The target is an HD/PDEase domain-containing protein from Bacteroidota, possibly just one domain of it.

Target sequence: METALAKITAFADRAHGQQTRRYTPERYIVHPVRVMEICREYTSDEAVLAAALLHDVLEDTPVTRAAMTDFLLTVMPPETARRTVQLVEELTDVYVKDAYPHLNRKARKKREAARLATTSPDAQTVKYADLIDNGTEMIRHDPAFARLFLQEGKMLLGKITAGDPRLYQRALRTLDACLAAI

Starting minibinder: MTEEEIKEMVREMSKLMTDEEVEDLIEDLENGIFDEDEPADSEEAKQFEEVRREHPDILIEVYKERLK

The predicted pose of the binder on its target:
């Protein structure tokens, strides 16, 4: 598992290339690693941890599902690879601006929340960690946008209640504490 | 784009929205509320952003007509 996760991290880092975090000069990979480390506190499921590392690859990079699948088959069993790909697909936004230019951000986020409510418990667990990492980073750098993000996150948490219950409660507390601090 | 071209584009795209989405957008536009959003990549998305920013009165007119 440790060797597989290290190879997956390297693959994700290469896929993101020269991308940085929005608010810091850090390489983009620091975010998926933090998301995976949060998930690791609550599960040892290799597919969930791999999906955390890869959750932005299909959304933010030229890497295709087929290329990601081919890679995963080199580092994990076929059943685990298939589950990982399914989780990453569930975590990839559908209602993005370029596909839905007629919808404003609010409408797209409402549609995403409804979609995410239908995703697997494991995808929802990863999403909880994703919200925690983004929320805590954002309040330091852009409080006005952080308020919007946190309000959207609270709305989303109301819809995605099937994930790990302890991580769910952590996500709720984190977003509430962040909102109180700005 | 001419005003009429903008109206036709907005009419066509409003068909892809629910009544609730249209009602919410009218309310936001009337209150001067604009999304904080990432820059658009595609020319179509950039065009819609410009229309929402520069021509909110046209959007409101067409959206209200659609709800009738």
């Amino acid at each position: 598992m440790e060797t597989a996760l290290a190879k997956i991290t390297a693959f994700a880092d290469r896929a993101h290339g020269q991308q940085t975090r929005r608010y810091t000069p850090e390489r983009y990979i620091v975010h998926p690693v933090r998301v995976m480390e949060i998930c690791r506190e609550y599960t040892s499921d290799e597919a969930v941890l791999a999906a955390a590392l890869l959750h932005d690859v299909l959304e933010d990079t030229p890497v295709t599902r087929a290329a990601m699948t081919d890679f995963l088959l080199t580092v994990m069993p076929p059943e685990t690879a298939r589950r990982t790909v399914q989780l990453v697909e569930e975590l990839t936004d559908v209602y993005v601006k370029d596909a839905y230019p007629h919808l404003n951000r609010k409408a797209r986020k409402k549609r995403e929340a409804a979609r995410l409510a239908t995703t697997s418990p494991d995808a929802q667990t990863v999403k909880y960690a994703d919200l925690i990492d983004n929320g805590t980073e954002m309040i330091r750098h852009d409080p006005a946008f952080a308020r919007l993000f946190l309000q959207e996150g609270k709305m989303l948490l109301g819809k995605i209640t099937a994930g790990d219950p302890r991580l769910y409660q952590r996500a709720l507390r984190t977003l509430d504490a962040c909102l109180a601090a700005i | 784009m001419t005003e009429e071209e903008i109206k036709e584009m907005v009419r066509e795209m409003s068909k892809l929205m629910t009544d609730e989405e249209v009602e919410d957008l009218i309310e936001d536009l009337e209150n001067g509320i604009f999304d904080e959003d990432e820059p658009a990549d595609s020319e179509e998305a950039k065009q819609f952003e410009e229309v929402r920013r520069e021509h909110p009165d046209i959007l409101i007119e067409v959206y209200k007509e659609r709800l009738k």

Every structure and binding outcome here was computed, and none was measured.

The first step was M13Q/E38T. In the binder's first helix, Met13 rested against the target's His102, while loop residue Glu38 made a backbone hydrogen bond to the target's Lys97. Per the model, binding moved upward relative to the starting design. Gln13 added a hydrogen bond to His102, and Thr38 kept the backbone bond while settling against Lys97. Either could have helped, and both were carried forward into the reference, the best design so far.

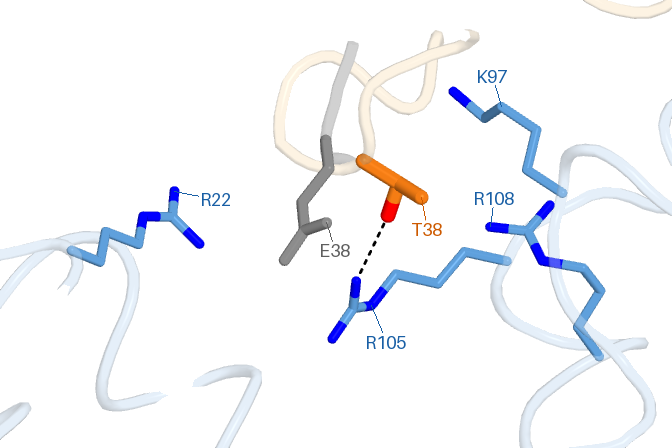
E38T beside target Arg22, Lys97, Arg105 and Arg108, with the old side chain gray, the new one orange and target residues blue. Throughout, dashed lines are the polar contacts of just the one model drawn; a bond that most other predictions lack is treated as absent in the text.

Next came E20R/S42D. Glu20, in the binder's second helix, formed a salt bridge with the target's Lys110, and loop residue Ser42 lay against the target's Asp98, bonding through its backbone. Compared with the reference, the pair produced much looser predicted binding. Arg20 found no lasting partner, while Asp42 kept the serine's contacts. Both substitutions put like charges near each other, a plausible cost in either place.

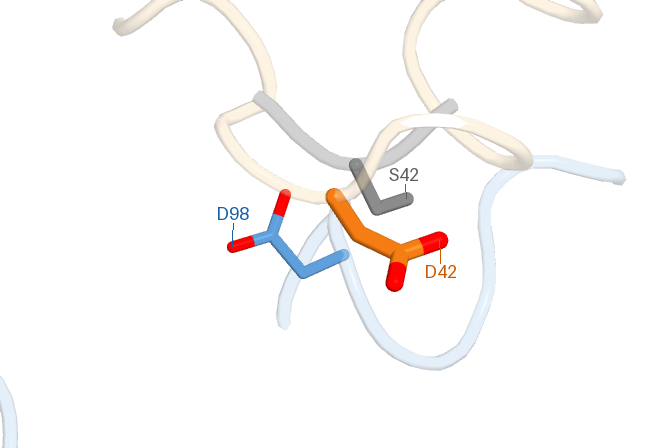
S42D next to the target's Asp98.

E49K/R52M changed the binder's third helix, where Glu49 formed a salt bridge with the target's Lys97 and Arg52 hydrogen-bonded to the backbone of target Pro101 and His102. Honestly, the mutant looked like a step backward in the prediction. Neither new residue held on to the target. Lysine would be repelled by Lys97, and methionine cannot donate arginine's hydrogen bonds, so both may have contributed.

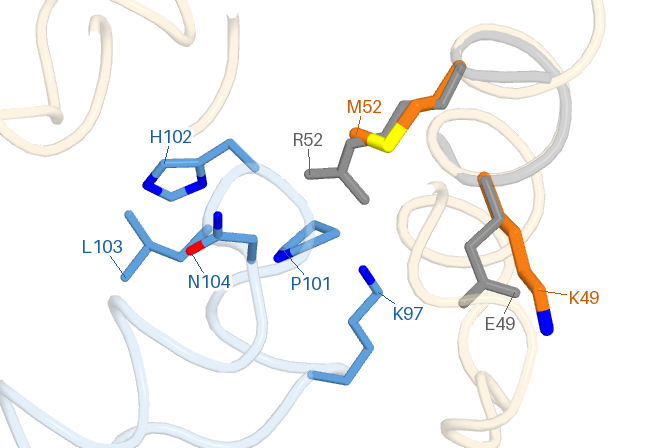
R52M and E49K near target Lys97 and Pro101 through Asn104.

E21R/R52M paired the same methionine with a charge reversal in the second helix. The binder's Glu21 had touched the target's Ala107 and formed a salt bridge with its Arg111. With these substitutions, predicted binding weakened sharply. The binder could no longer be placed with confidence, leaving no contacts to read. An arginine facing Arg111, on top of losing Arg52's bonds, was a likely explanation.

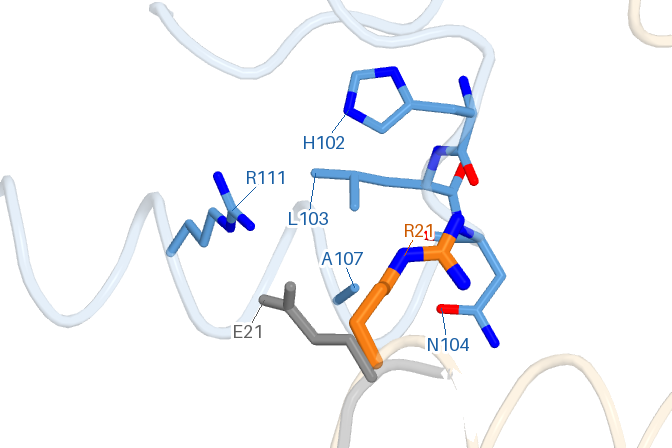
E21R laid onto the reference pose, near target Leu103, Ala107 and Arg111.

D24N/E49A neutralized the binder's Asp24, in the second helix, and Glu49, which had formed salt bridges with the target's Lys106 and Lys97, respectively. Modelled binding moved downward from the reference. Asn24 still leaned on Lys106 without the ionic pairing, and Ala49 fell out of contact. This suggested that the charges mattered, though not which mattered more.

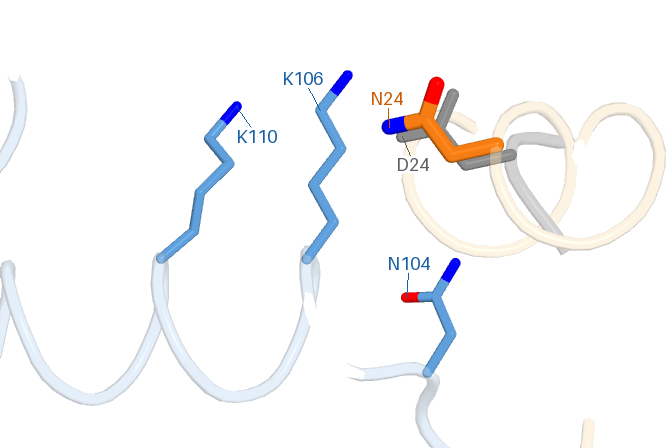
D24N among target Asn104, Lys106 and Lys110.

The next step was D35E/R52Q. In the binder's loop, Asp35 nestled against the target's Lys97 and Arg105, with salt bridges to Lys97 and Arg108, while Arg52 held the target backbone as before. The pair produced looser predicted binding than the reference. Glu35 only grazed Arg105, and Gln52 had no stable contact. Glutamate kept the charge but lost the bridges, hinting that this site suited aspartate's shorter reach.

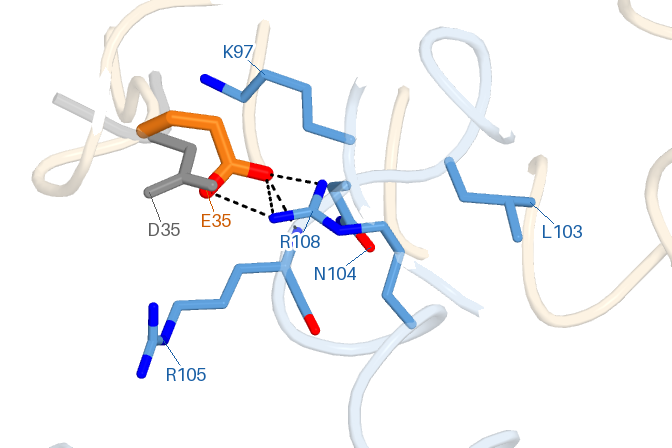
D35E near target Lys97, Arg105 and Arg108.

D35W/F48E replaced that same aspartate along with the binder's Phe48, which lay against the target's Pro101 and His102 from the third helix. In the model, this mutant looked like a big step backward. Trp35 reached the target's Phe145 and Leu148 but gave up the salt bridges, and Glu48 touched only Pro101. The new hydrophobic contact apparently could not repay the lost charge pairing, the lost nonpolar cover at position 48, or both.

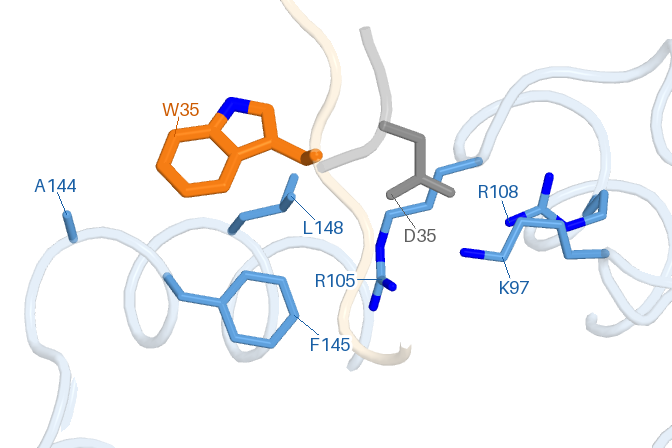
D35W with target Lys97, Arg105, Arg108, Phe145 and Leu148.

E21V/P39D followed. The binder's Glu21 paired with the target's Arg111, whereas loop residue Pro39 only brushed the target's Lys97 and Asp98. With this pair, computed binding weakened severely, and no reliable bound arrangement emerged. Valine cannot form a salt bridge, and removing proline may have loosened the loop, but this step could not separate those effects.

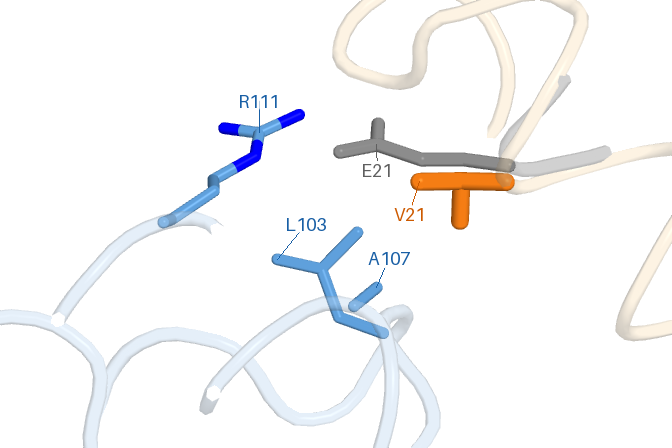
E21V superimposed on the reference pose, beside target Leu103, Ala107 and Arg111.

D35S/S42N altered the binder's loop at Asp35, the partner of target Lys97 and Arg108, and at Ser42, beside target Asp98. Per the model, binding fell far below the reference. Ser35 made only glancing contact with Arg105 and Leu148, while Asn42 stayed against Asp98 and bonded to its backbone. The vanished salt bridges were the more obvious suspect, although the asparagine could have shared the blame.

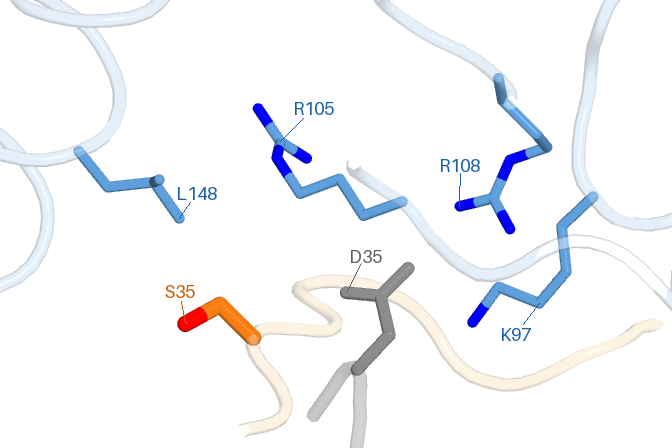
D35S near target Lys97, Arg105, Arg108 and Leu148.

D37E lengthened a single side chain in the binder's loop. Asp37 had formed a salt bridge with the target's Arg22 and touched its Phe145. The substitution produced looser predicted binding than the reference. Glu37 left those partners for salt bridges with Lys97, Arg105 and Arg108, so a richer set of ion pairs brought no benefit. Perhaps leaving Phe145 was costly, or the glutamate competed with the binder's own Asp35.

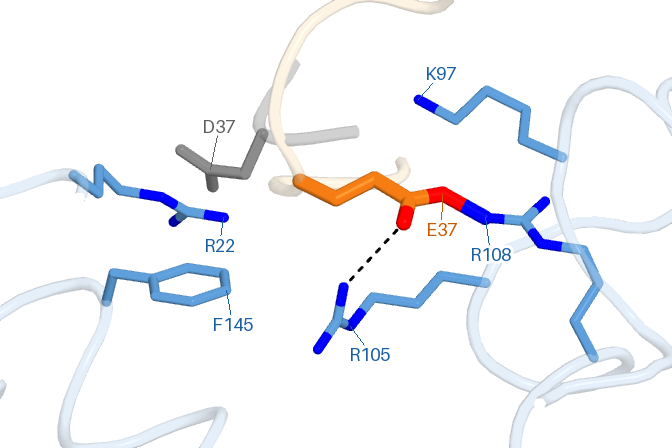
D37E among target Arg22, Lys97, Arg105, Arg108 and Phe145.

Then came D41R/F48L. The binder's Asp41 made a backbone hydrogen bond from the loop to the target's Asp98, bringing like charges close, and Phe48 covered target Pro101 and His102. Honestly, this mutant looked like an improvement in the prediction. Arg41 kept the backbone bond and replaced the repulsion with a salt bridge, while Leu48 kept the phenylalanine's partners with less bulk. Either change might have helped. Both entered the new reference, in which Gln13 no longer hydrogen-bonded to His102.

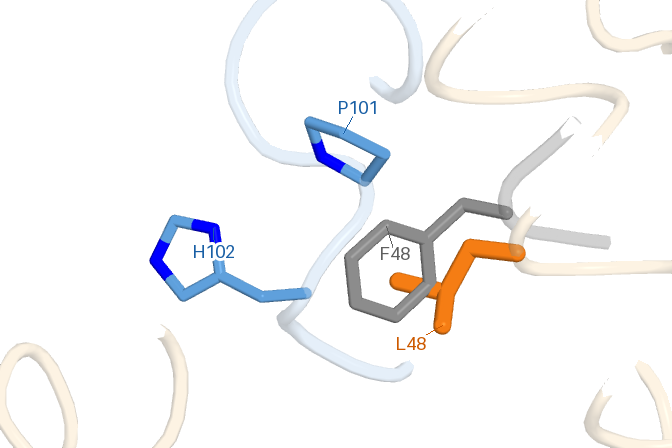
F48L against the target's Pro101 and His102.

Q13H/R52V involved binder residues that shared a partner: Gln13 touched the target's His102, and Arg52 bonded to the backbone there and at Pro101. With the pair, predicted binding weakened. His13 preserved its contact, but Val52 lost touch with the target. Valine's short, nonpolar side chain cannot supply those hydrogen bonds, making it the likelier cause.

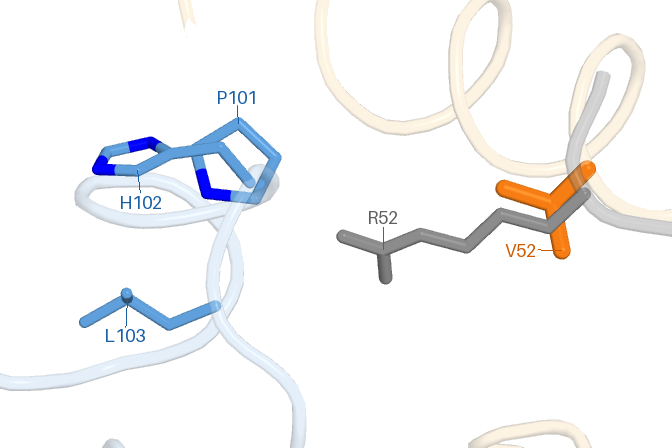
R52V near target Pro101, His102 and Leu103.

R41D/S42T restored the binder's original aspartate and changed its neighbor. Arg41 had the salt bridge to the target's Asp98, and Ser42 sat against the same residue. Modelled binding moved neither up nor down appreciably, and the reference stayed. Asp41 brought back the like-charge encounter, while Thr42 added a hydrogen bond to Asp98. Either these effects offset each other or the charge at position 41 mattered little.

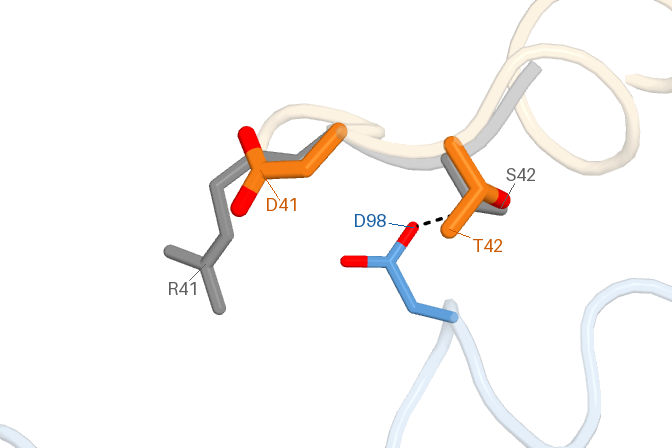
S42T and R41D around the target's Asp98.

D37Y put an aromatic ring into the binder's loop. In the current reference, Asp37 paired with the target's Arg105 and touched Phe145. The substitution produced tighter predicted binding and became part of the reference. Tyr37 lay against both Phe145 and Leu148 and made a backbone hydrogen bond to the target's Arg22. Nearby, the binder's Thr38 and Ser42 gained hydrogen bonds to Arg105 and Asp98, respectively. Covering the hydrophobic patch was probably worth more than the salt bridge, and unlike the earlier tryptophan, this ring left Asp35 in place.

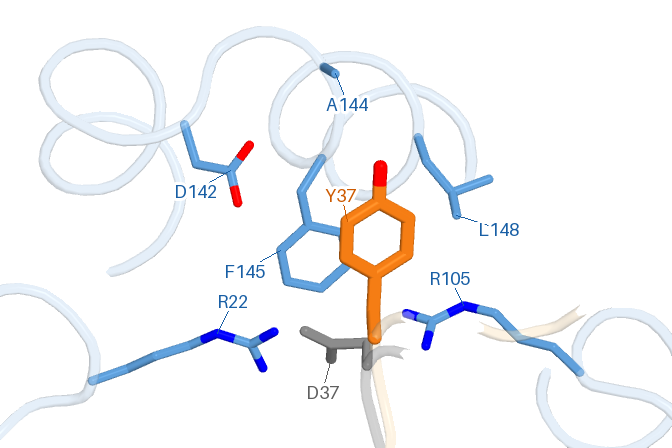
D37Y with target Arg22, Arg105, Phe145 and Leu148.

E21N/D24N swapped acids for amides in the binder's second helix. Glu21 had formed a salt bridge with the target's Arg111, and Asp24 now bridged Lys106 and Lys110. This mutant looked like a major step backward in the model. Asn21 still hydrogen-bonded to Arg111 and touched Leu103, but Asn24 merely skimmed Asn104 and Lys106. Neutral polar groups seemed poor substitutes for negative charge against this basic helix of the target.

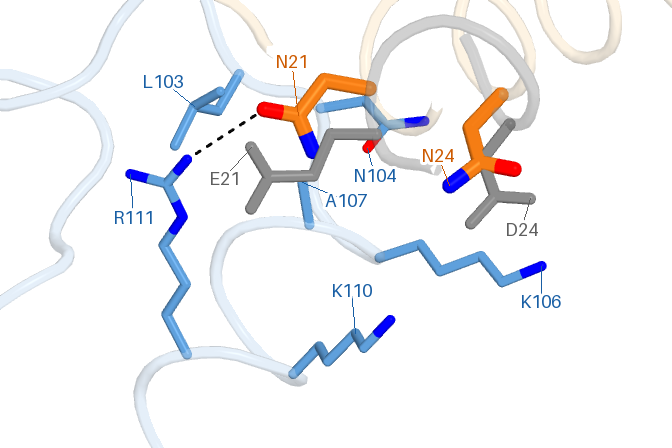
E21N and D24N facing target Lys106, Ala107, Lys110 and Arg111.

P39D was then tried alone, replacing a binder loop residue that made only faint contact with the target's Lys97. With it, predicted binding weakened greatly. Asp39 had no persistent partner, and farther away the binder's Asp24 lost its salt bridge to Lys110 and Leu25 left the target's Asn104. Proline's own contacts could not explain the drop, but its rigid ring may have held the loop in shape. This substitution might also have accounted for the earlier E21V/P39D result.

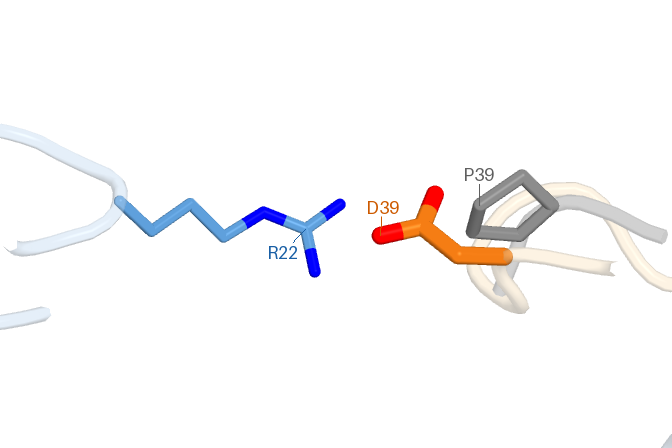
P39D near the target's Arg22.

D28F/Y37F came next. In the binder's second helix, Asp28 hydrogen-bonded to the target's Asn104, while Tyr37 covered target Phe145 and Leu148. Per the model, binding moved steeply downward, and the complex had no dependable geometry. Phe37 lacked only a hydroxyl, whereas Phe28 put a bulky nonpolar ring at a polar contact. The latter seemed more disruptive, but neither was tested alone.

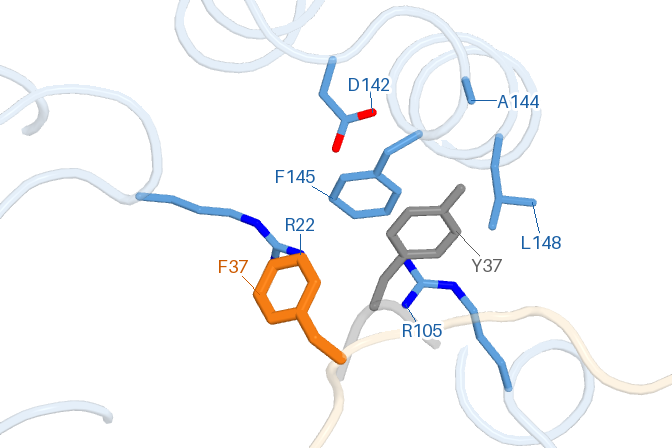
Y37F overlaid on the reference pose, near target Arg22, Arg105, Phe145 and Leu148.

S42T was tried by itself, at the point where the binder's Ser42 touched and hydrogen-bonded to the target's Asp98. It produced predicted binding about equivalent to the reference, which was retained. Thr42 reproduced the serine's contacts, presumably because it kept the hydroxyl. This hinted that R41D had also been nearly neutral and that F48L had driven the earlier gain, though no variant isolated the leucine.

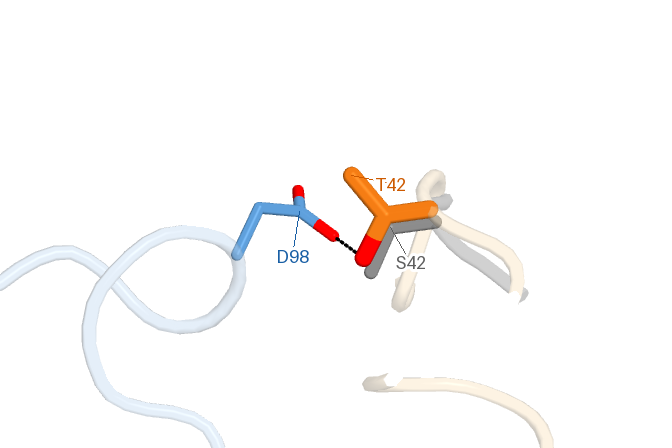
S42T beside the target's Asp98.

The best design carried M13Q/D37Y/E38T/D41R/F48L. It had a confidently modelled interface and far better predicted binding than the start.

Final sequence: MTEEEIKEMVREQSKLMTDEEVEDLIEDLENGIFDEYTPARSEEAKQLEEVRREHPDILIEVYKERLK

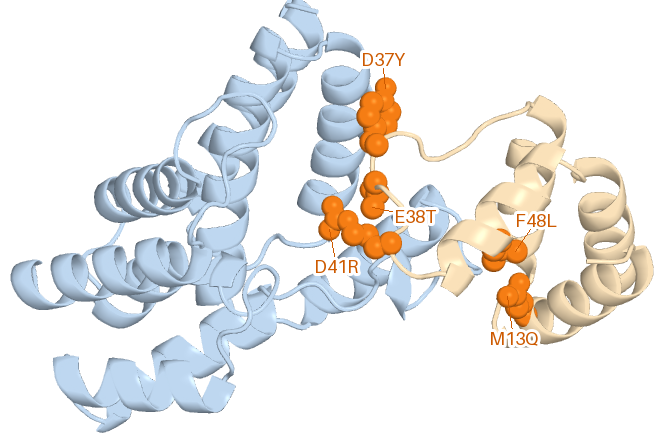
The final complex, with the target pale blue, the binder pale orange and side chains that differ from the start as orange spheres.

For this target, the predictions favored acidic binder residues facing its lysines and arginines: Glu20, Glu21 and Asp24 toward Lys106, Lys110 and Arg111, Glu49 toward Lys97, and the short Asp35 among Lys97, Arg105 and Arg108. They also favored Arg52 reaching the target backbone at Pro101 and His102, with nonpolar Leu48 over the same residues and Gln13 against His102. Most of these preferences came from paired substitutions, so their individual weights remained uncertain.

The clearest evidence lay in the binder's loop, where the model preferred tyrosine at position 37, against the target's Phe145 and Leu148, and proline over aspartate at 39. Thr38 fitted against the target's Lys97, either serine or threonine served at 42 beside its Asp98, and the charge at 41 seemed secondary. The predictions argued against neutralizing or reversing the acids that faced the basic patches, lengthening the aspartates at 35 or 37 to glutamate, putting an acid at 39, 42 or 48, or giving up Arg52, and cast doubt on a bulky ring at 28.